Student: The target is an N-acetyltransferase from Bacillota: MRFPILETKRLKLIEITHQHLDSIFSILSLEEVTKYYGTDPFILPAEATKLIDMYHKNFHEKRGIRWGIKLKENQKIIGTIGLNALQLNNKRAEIGYELHPSYWRNGFATEALKEVLNFSFEQLDLHRVGAVVYPENTVSLNLLKKLGFTNEGLLRDYIYQNKQSHDTYVLSLLKHEWEKSQVK

The starting nanobody, numbered sequentially along its chain, is: EVQLVESGGGLVQPGGSLRLSCAASGFDISINAMSWVRQAPGKGLEWIGRITFFGDTSYNPSLKSLVTISRDNSKNTLYLQMNSLRAEDTATYYCATRKKSSEDIEYKDYWGQGTTVTVSS

In silico complex, binder last:
């Protein structure tokens, strides 16, 4: 099965391979990145190797798709974005993303999200894309709200991170809501 | 650059079967959802069904028992198998996809020219 490479004005969404190990490690070793992501910062490069292997396994098993976000301008991997908990039989997945802090506030997350949402609804025929977000991550909450996501409620003690459990919001976007939001 | 070419239409007797093909070029059908649509003479467009990126199919409920969508990724070709054909299935059949061109940032619909099926004794 071929990996679905996606392209936007400034970005190319590519398959992550072991050639990208240093990029993945450098991004996910940053506390600023992992603070609201649901994992502790990476300490060892082997953790990035294991994650890349898991991305490949999940894609082959149709349980997820994870793209490297490559900036066309400098050819660097600046983050990742993808679909987790993919359930084709229930036509749903959950979206997650992170960017290196140097690339925040440039609209790159929005640009990548729109492309992955379009792929999810148009190429996978999903009916629902969810997101699980820490309440304190107001940047992501505002971004998802602007994309049309609905906050469905609070999940108590949903994520275990940094030796404690954390509440999260669950948000969702439905295919028909996405289609109505597209200007023609 | 993107082209879709339907073939396999023609005259068939009621109760017969027919397989239509849609040869794609300029993109890889294995990574794009593909649809079949038809238009009977003097009627509007009627959606038949779709095959997704991972190969899941969905169909117009009124046609579900009569049609099967498949693809051969090695030939970059989409198929529509039709069975138990009736006079009301007389139509021009199109394949279609929605994708981004290399020059555009917005998705577009691409259609083939269609192939005509006539169900008549």
């Amino acid at each position: 099965m071929r990996f679905p490479i996606l392209e936007t004005k400034r970005l190319k969404l590519i398959e992550i391979t072991h050639q990208h190990l240093d990029s993945i490690f450098s991004i996910l070793s940053l506390e600023e990145v992992t603070k609201y992501y649901g994992t502790d910062p990476f300490i060892l490069p082997a953790e990035a190797t294991k994650l890349i292997d898991m991305y490949h396994k999940n894609f082959h098993e149709k349980r997820g798709i994870r793209w490297g976000i490559k900036l066309k301008e400098n050819q660097k991997i600046i983050g990742t974005i993808g679909l987790n908990a993919l359930q084709l039989n229930n036509k749903r997945a959950e979206i997650g993303y992170e960017l290196h802090p140097s690339y925040w506030r440039n609209g790159f997350a929005t640009e990548a999200l729109k492309e992955v949402l379009n792929f999810s609804f148009e190429q996978l025929d999903l009916h629902r894309v969810g997101a699980v977000v820490y309440p304190e991550n107001t940047v992501s909450l505002n971004l998802l709200k602007k994309l049309g996501f609905t906050n469905e409620g609070l999940l108590r003690d949903y994520i275990y991170q940094n030796k404690q459990s954390h509440d999260t919001y669950v948000l969702s976007l439905l295919k028909h809501e996405w289609e109505k939001s597209q200007v023609k | 650059e993107v082209q879709l070419v339907e073939s396999g239409g023609g005259l068939v007797q009621p109760g017969g079967s027919l397989r239509l093909s849609c040869a794609a070029s300029g993109f890889d059908i294995s990574i794009n959802a593909m649809s079949w649509v038809r238009q009977a003479p003097g009627k509007g467009l009627e959606w038949i069904g779709r095959i997704t990126f991972f190969g899941d199919t969905s169909y117009n409920p009124s046609l579900k028992s009569l049609v099967t969508i498949s693809r051969d990724n090695s030939k970059n070709t989409l198929y529509l198998q039709m069975n138990s054909l009736r006079a009301e299935d007389t139509a021009t059949y199109y394949c279609a996809t929605r994708k981004k061109s290399s020059e555009d940032i917005e998705y577009k619909d691409y259609w083939g020219q269609g192939t005509t099926v006539t169900v008549s004794s």

Tutor: All the structures and binding outcomes we discuss are computed, not measured.

Student: What does the binder mutation F54E do?

Tutor: Phe54, in CDR2, nestles among the target's Met1, Phe59, Lys62, Ile65, Leu86, Leu88 and Leu124. With glutamate, predicted affinity falls sharply, and no reliable binding mode emerges. Burying a charge in this mostly hydrophobic pocket is probably too costly. The starting design remains the parent, the best so far and the base for further mutations.

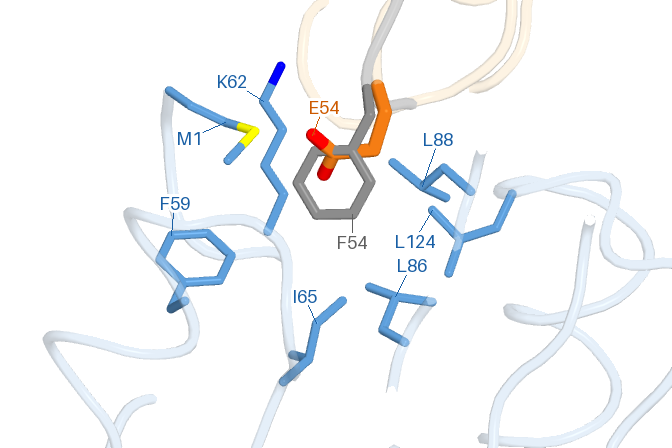
F54E, with the old side chain gray, the new one orange, and target residues including Phe59, Ile65 and Leu86 blue. These views use one predicted model apiece and draw its polar contacts as dashes; the description keeps to bonds found in a majority of the models.

Student: And A33T, in CDR1?

Tutor: Ala33 rests against the target's Gln123 and hydrogen-bonds to it through its backbone. Predicted binding is greatly reduced, leaving the complex uncertain. Threonine's branched side chain may not fit where the backbone comes so close.

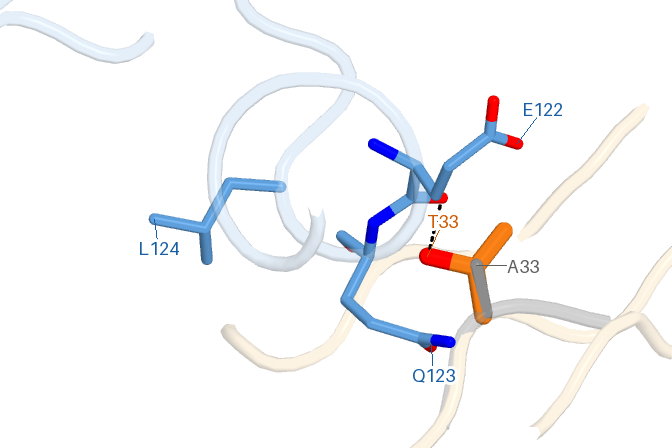
A33T beside target Glu122, Gln123 and Leu124.

Student: What about I31L, in the same loop?

Tutor: Ile31 only grazes the target's Arg2, Pro4, Phe119 and Gln123. Predicted affinity rises, and this design becomes the parent. Leu31 settles against Arg2, perhaps because branching farther from the backbone suits that surface. Elsewhere, binder Arg50 gains a salt bridge to target Glu122, while binder Asp28 loses its packing against Arg2.

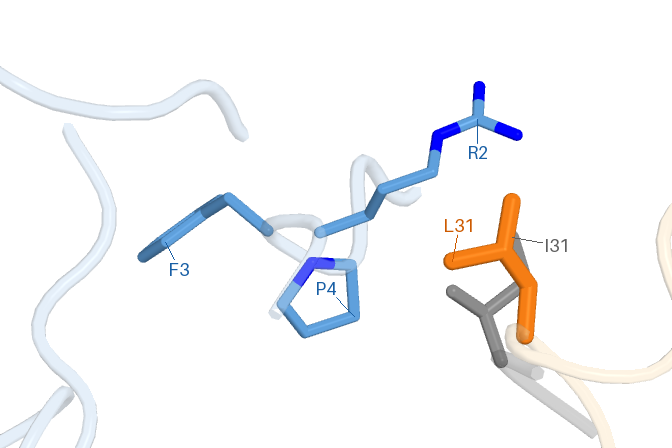
I31L with target Arg2, Phe3 and Pro4.

Student: How does F53R fare?

Tutor: Phe53, in CDR2, lies against the target's Pro4, Phe59, Phe119, Gln123 and Leu124, and its backbone hydrogen-bonds to that of Gln123. The design underperforms badly in silico and cannot be placed with confidence. Arginine could offer the same backbone bond, so the likely problem is a charged group replacing a ring on a nonpolar patch.

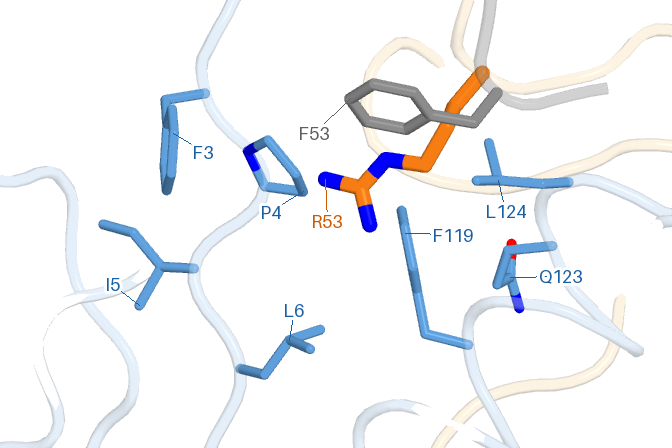
F53R among target residues including Pro4, Phe119 and Leu124.

Student: Suppose A33M and K108R come together?

Tutor: Ala33 sits against target Gln123, whereas Lys108, in CDR3, has no lasting contact with the target. The pair is predicted to be very harmful, with no dependable structure to inspect. Crowding by methionine would agree with the threonine result, though neither mutation is tested alone.

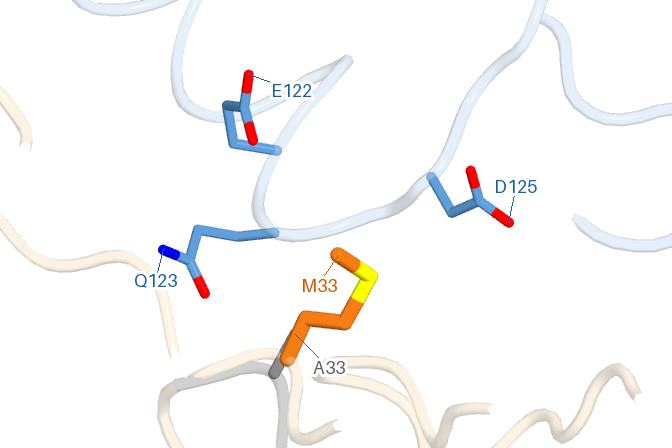
A33M near target Glu122, Gln123 and Asp125.

Student: What happens with T52S?

Tutor: Thr52, in CDR2, touches the target's Leu124. Predicted binding is essentially unchanged, so the parent stays. Serine keeps that contact, suggesting that threonine's methyl group adds little.

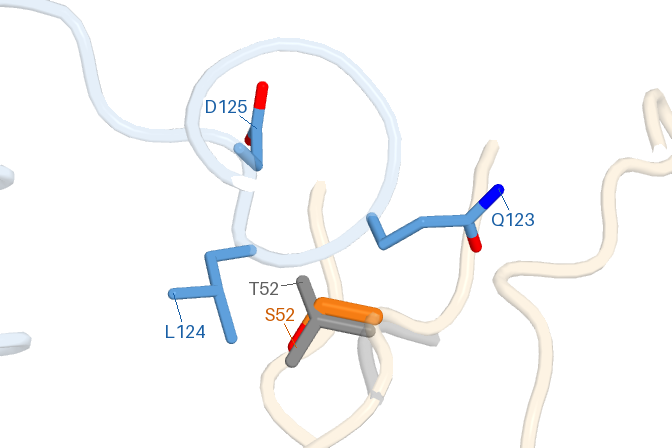
T52S alongside target Gln123, Leu124 and Asp125.

Student: And T52A at the same position?

Tutor: Here the threonine against target Leu124 loses its hydroxyl as well. This design outperforms the parent in silico and replaces it, carrying I31L and T52A forward. Ala52 still meets Leu124, and the binder's Arg98 gains a salt bridge to target Glu122. Since serine makes no real difference, the benefit may come from removing a polar group beside a hydrophobic side chain.

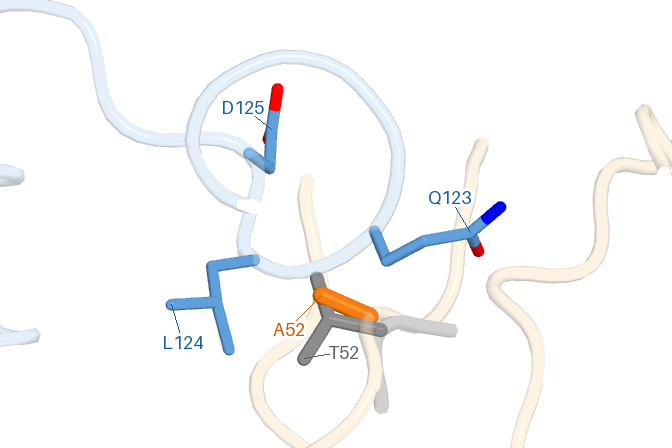
T52A alongside target Gln123, Leu124 and Asp125.

Student: What does F53H give?

Tutor: Phe53 covers the target patch around Pro4, Phe59, Phe119 and Leu124. Predicted affinity falls steeply, and the binder's position becomes unclear. Histidine is aromatic but smaller and more polar, so a ring alone is apparently not enough.

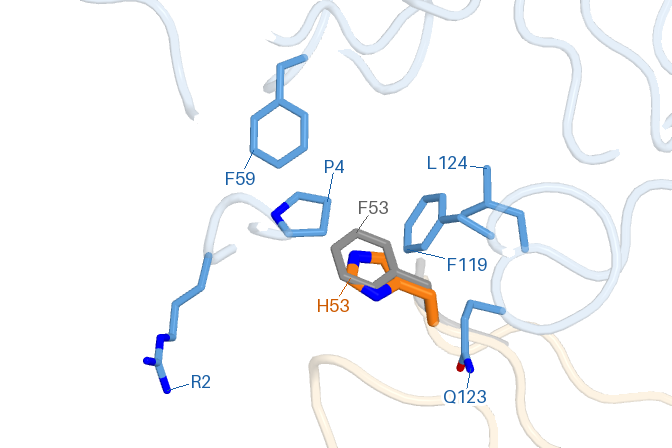
F53H with target residues including Pro4, Phe59 and Phe119.

Student: Over in CDR3, what about Y107R?

Tutor: Tyr107 hydrogen-bonds to the target's Glu115 and Asn118 and leans on the latter. The mutation is predicted to be harmless but offers no clear gain, and is not kept. Arg107 instead lies against Glu122, farther along the same target helix, and forms a salt bridge with it. One set of polar contacts seems to compensate for the other.

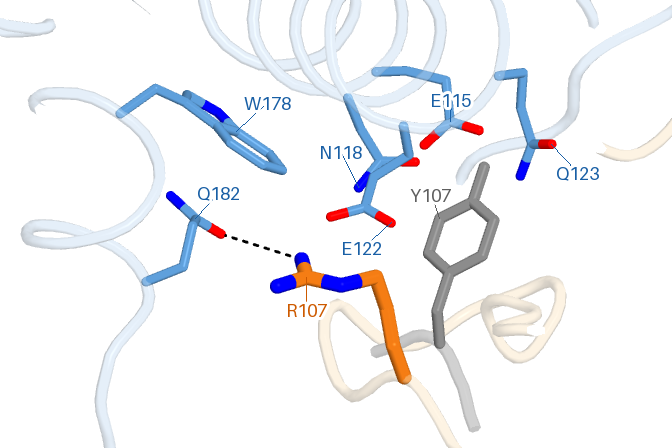
Y107R facing target residues including Glu115, Asn118 and Glu122.

Student: How does R50T compare with the parent?

Tutor: In this parent, Arg50 of CDR2 only brushes the target's Glu122 and Asp125. Predicted affinity holds about level, and the parent is retained. Thr50 makes no persistent target contact, which suggests the arginine contributes little overall despite the acidic residues nearby.

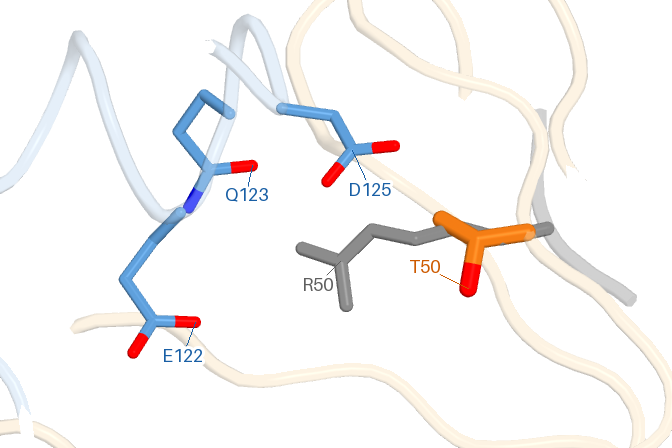
R50T near target Glu122, Gln123 and Asp125.

Student: And F54L?

Tutor: Phe54 fills the target pocket lined by Phe59, Ile65, Leu86 and their neighbors, and here its backbone also hydrogen-bonds to target Lys62. Predicted binding is severely reduced, with no trustworthy arrangement of the partners. Leucine is hydrophobic too, so the pocket probably needs the size and flat shape of the phenyl ring.

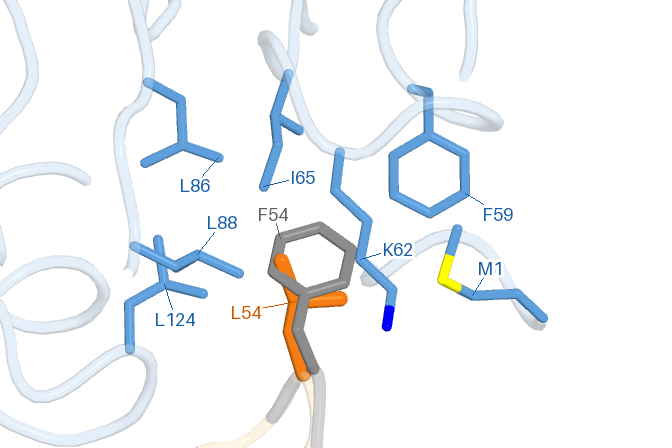
F54L amid target residues including Phe59, Lys62, Ile65 and Leu86.

Student: What if R50H is combined with A52H?

Tutor: Arg50 skims target Glu122 and Asp125, while Ala52 sits against target Leu124. The design underperforms by a wide margin in silico, and its contacts cannot be read reliably. A bulky ring at 52, where alanine does well, is a plausible cause, but histidine at 50 could also contribute.

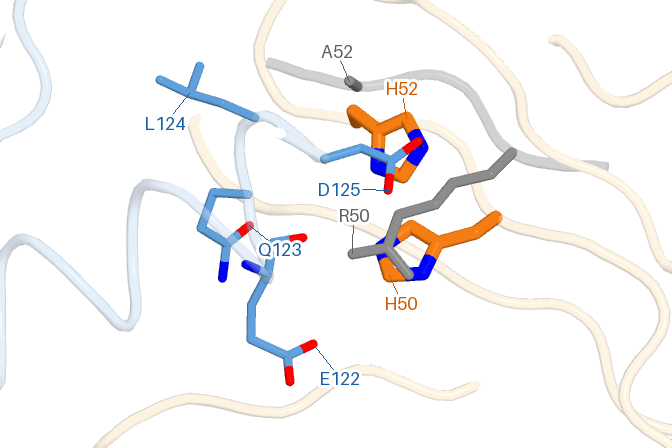
R50H and A52H with target Glu122, Gln123, Leu124 and Asp125.

Student: How about D28W with N32L, both in CDR1?

Tutor: Asp28 lies against the target's Arg2 in this parent and forms a salt bridge with it, while Asn32 hardly reaches target Gln123. Predicted binding is about the same, so neither mutation is carried forward. Trp28 rests on Arg2 without the salt bridge, and Leu32 stays marginal. Binder Ile105 picks up contacts with target Glu7 and Thr8, while binder Arg98 loses its salt bridge to Glu122. The gains and losses may cancel.

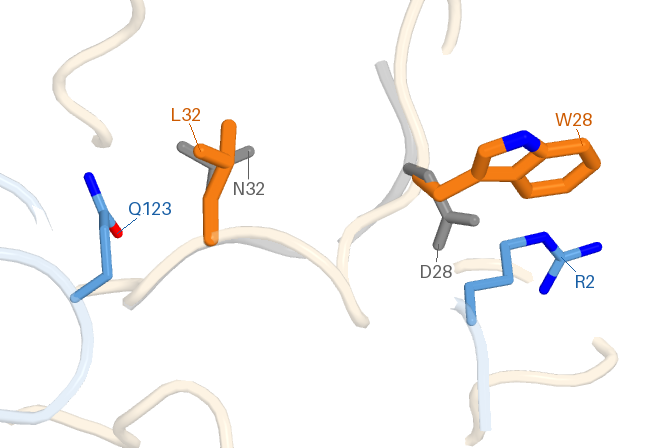
D28W and N32L with target Arg2 and Gln123.

Student: What comes of R50N together with Y107N?

Tutor: Arg50 has only glancing contact with target Glu122 and Asp125, and Tyr107 hydrogen-bonds to target Glu115 and Asn118. Predicted affinity rises substantially, making this the new parent. Asn50 hydrogen-bonds to Asp125, and Asn107 keeps a bond to Asn118. Other binder residues engage too: Asn32 meets target Gln123, Asp56 meets target Leu88, and Ser58 hydrogen-bonds to target Lys91. Shorter polar side chains may let the loops seat more closely, though the gain cannot be assigned to either mutation alone.

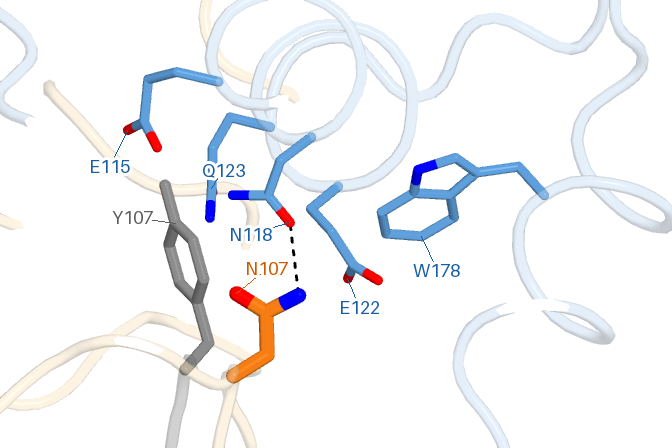
Y107N with target residues including Glu115, Asn118 and Glu122.

Student: On that parent, what do F53R and S58I do?

Tutor: Phe53 contacts target Pro4, Phe59, Phe119 and Leu124, and Ser58, also in CDR2, has that bond to Lys91. Together the mutations are predicted to be highly harmful, and no convincing complex forms. F53R alone does similar damage on an earlier parent, so it may be sufficient here. Isoleucine lacks serine's hydroxyl, but its own effect is unknown.

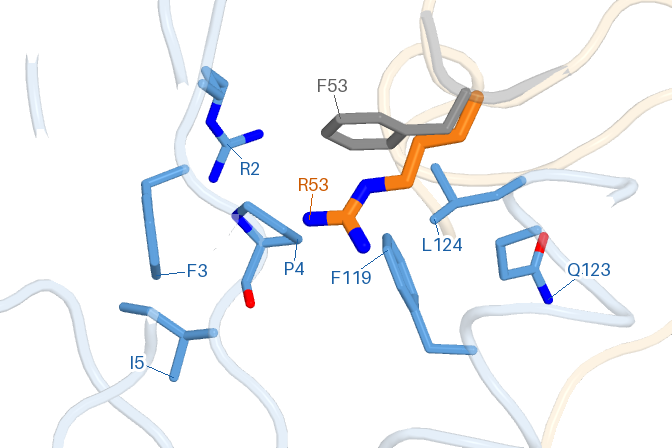
F53R, laid onto the earlier design's pose, with target residues including Pro4, Phe119 and Leu124.

Student: What about L31Y?

Tutor: Leu31 leans on the target's Arg2. Predicted affinity scarcely moves, so leucine stays. Tyr31 reaches target Pro4 as well as Arg2. There appears to be room for a ring, but the contacts do not explain why the extra packing brings no benefit. Binder Asn32 also gains a hydrogen bond to target Gln123.

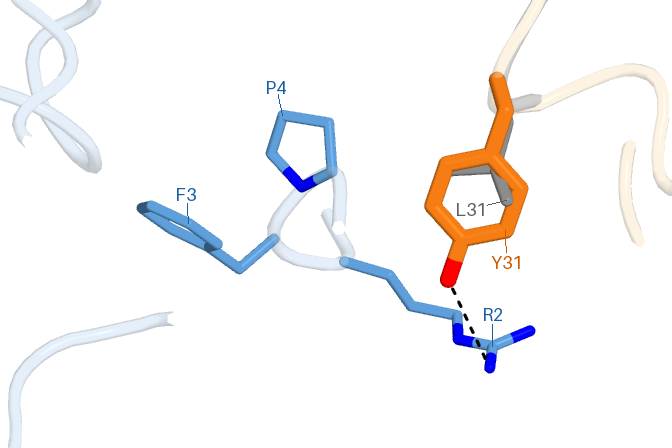
L31Y beside target Arg2, Phe3 and Pro4.

Student: And F54D?

Tutor: Phe54 still occupies the pocket around target Phe59, Ile65 and Leu86, with its backbone bonded to Lys62. Aspartate leaves predicted binding drastically reduced and the pose unresolved. As with glutamate, the nearby lysine probably cannot make up for losing the ring and putting a carboxylate among nonpolar side chains.

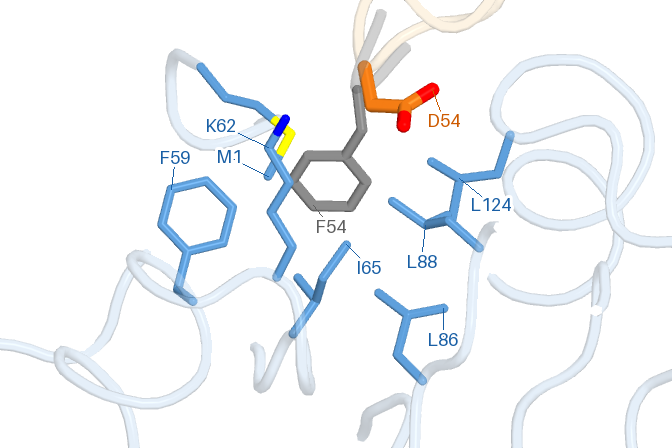
F54D surrounded by target residues including Phe59, Lys62, Ile65 and Leu86.

Student: Which design comes out best overall?

Tutor: The one carrying I31L, R50N, T52A and Y107N, which far outperforms the start in silico and has a confidently modelled interface. Its sequence is: EVQLVESGGGLVQPGGSLRLSCAASGFDISLNAMSWVRQAPGKGLEWIGNIAFFGDTSYNPSLKSLVTISRDNSKNTLYLQMNSLRAEDTATYYCATRKKSSEDIENKDYWGQGTTVTVSS

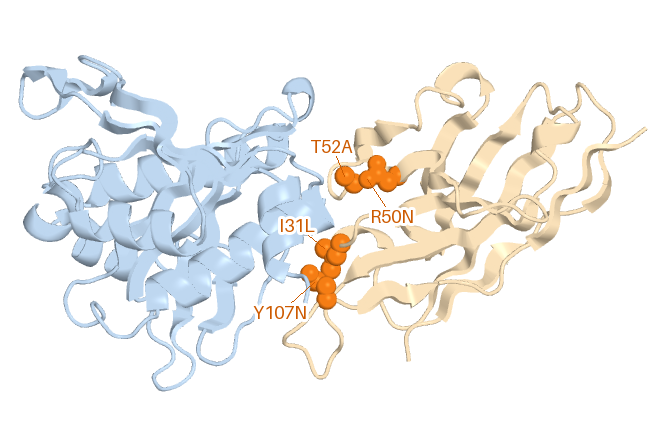
The whole final complex, with the target pale blue, the binder pale orange, and side chains that differ from the start as orange spheres.

Student: So what does this target want from a binder?

Tutor: The predictions favor a hydrophobic core of binder Phe53 and Phe54, the first on target Pro4, Phe59 and Phe119, the second in the pocket around Ile65, Leu86 and Leu88. Beside them they favor small residues: Ala33, whose backbone bonds to target Gln123, and Ala52 against target Leu124.

Around that core, they favor the binder's Asn50 and Asn107 as a pair, hydrogen-bonding to target Asp125 and Asn118, and leucine or tyrosine at 31 against target Arg2. The best model also has salt bridges from binder Asp28, Arg98 and Lys100 to target Arg2, Glu122 and Glu115, respectively, though none is tested in isolation.

The predictions argue against charged or polar replacements for either phenylalanine, against even leucine at 54, and against enlarging position 33. Bulk at 52 also looks risky, although that evidence comes only from a paired mutation.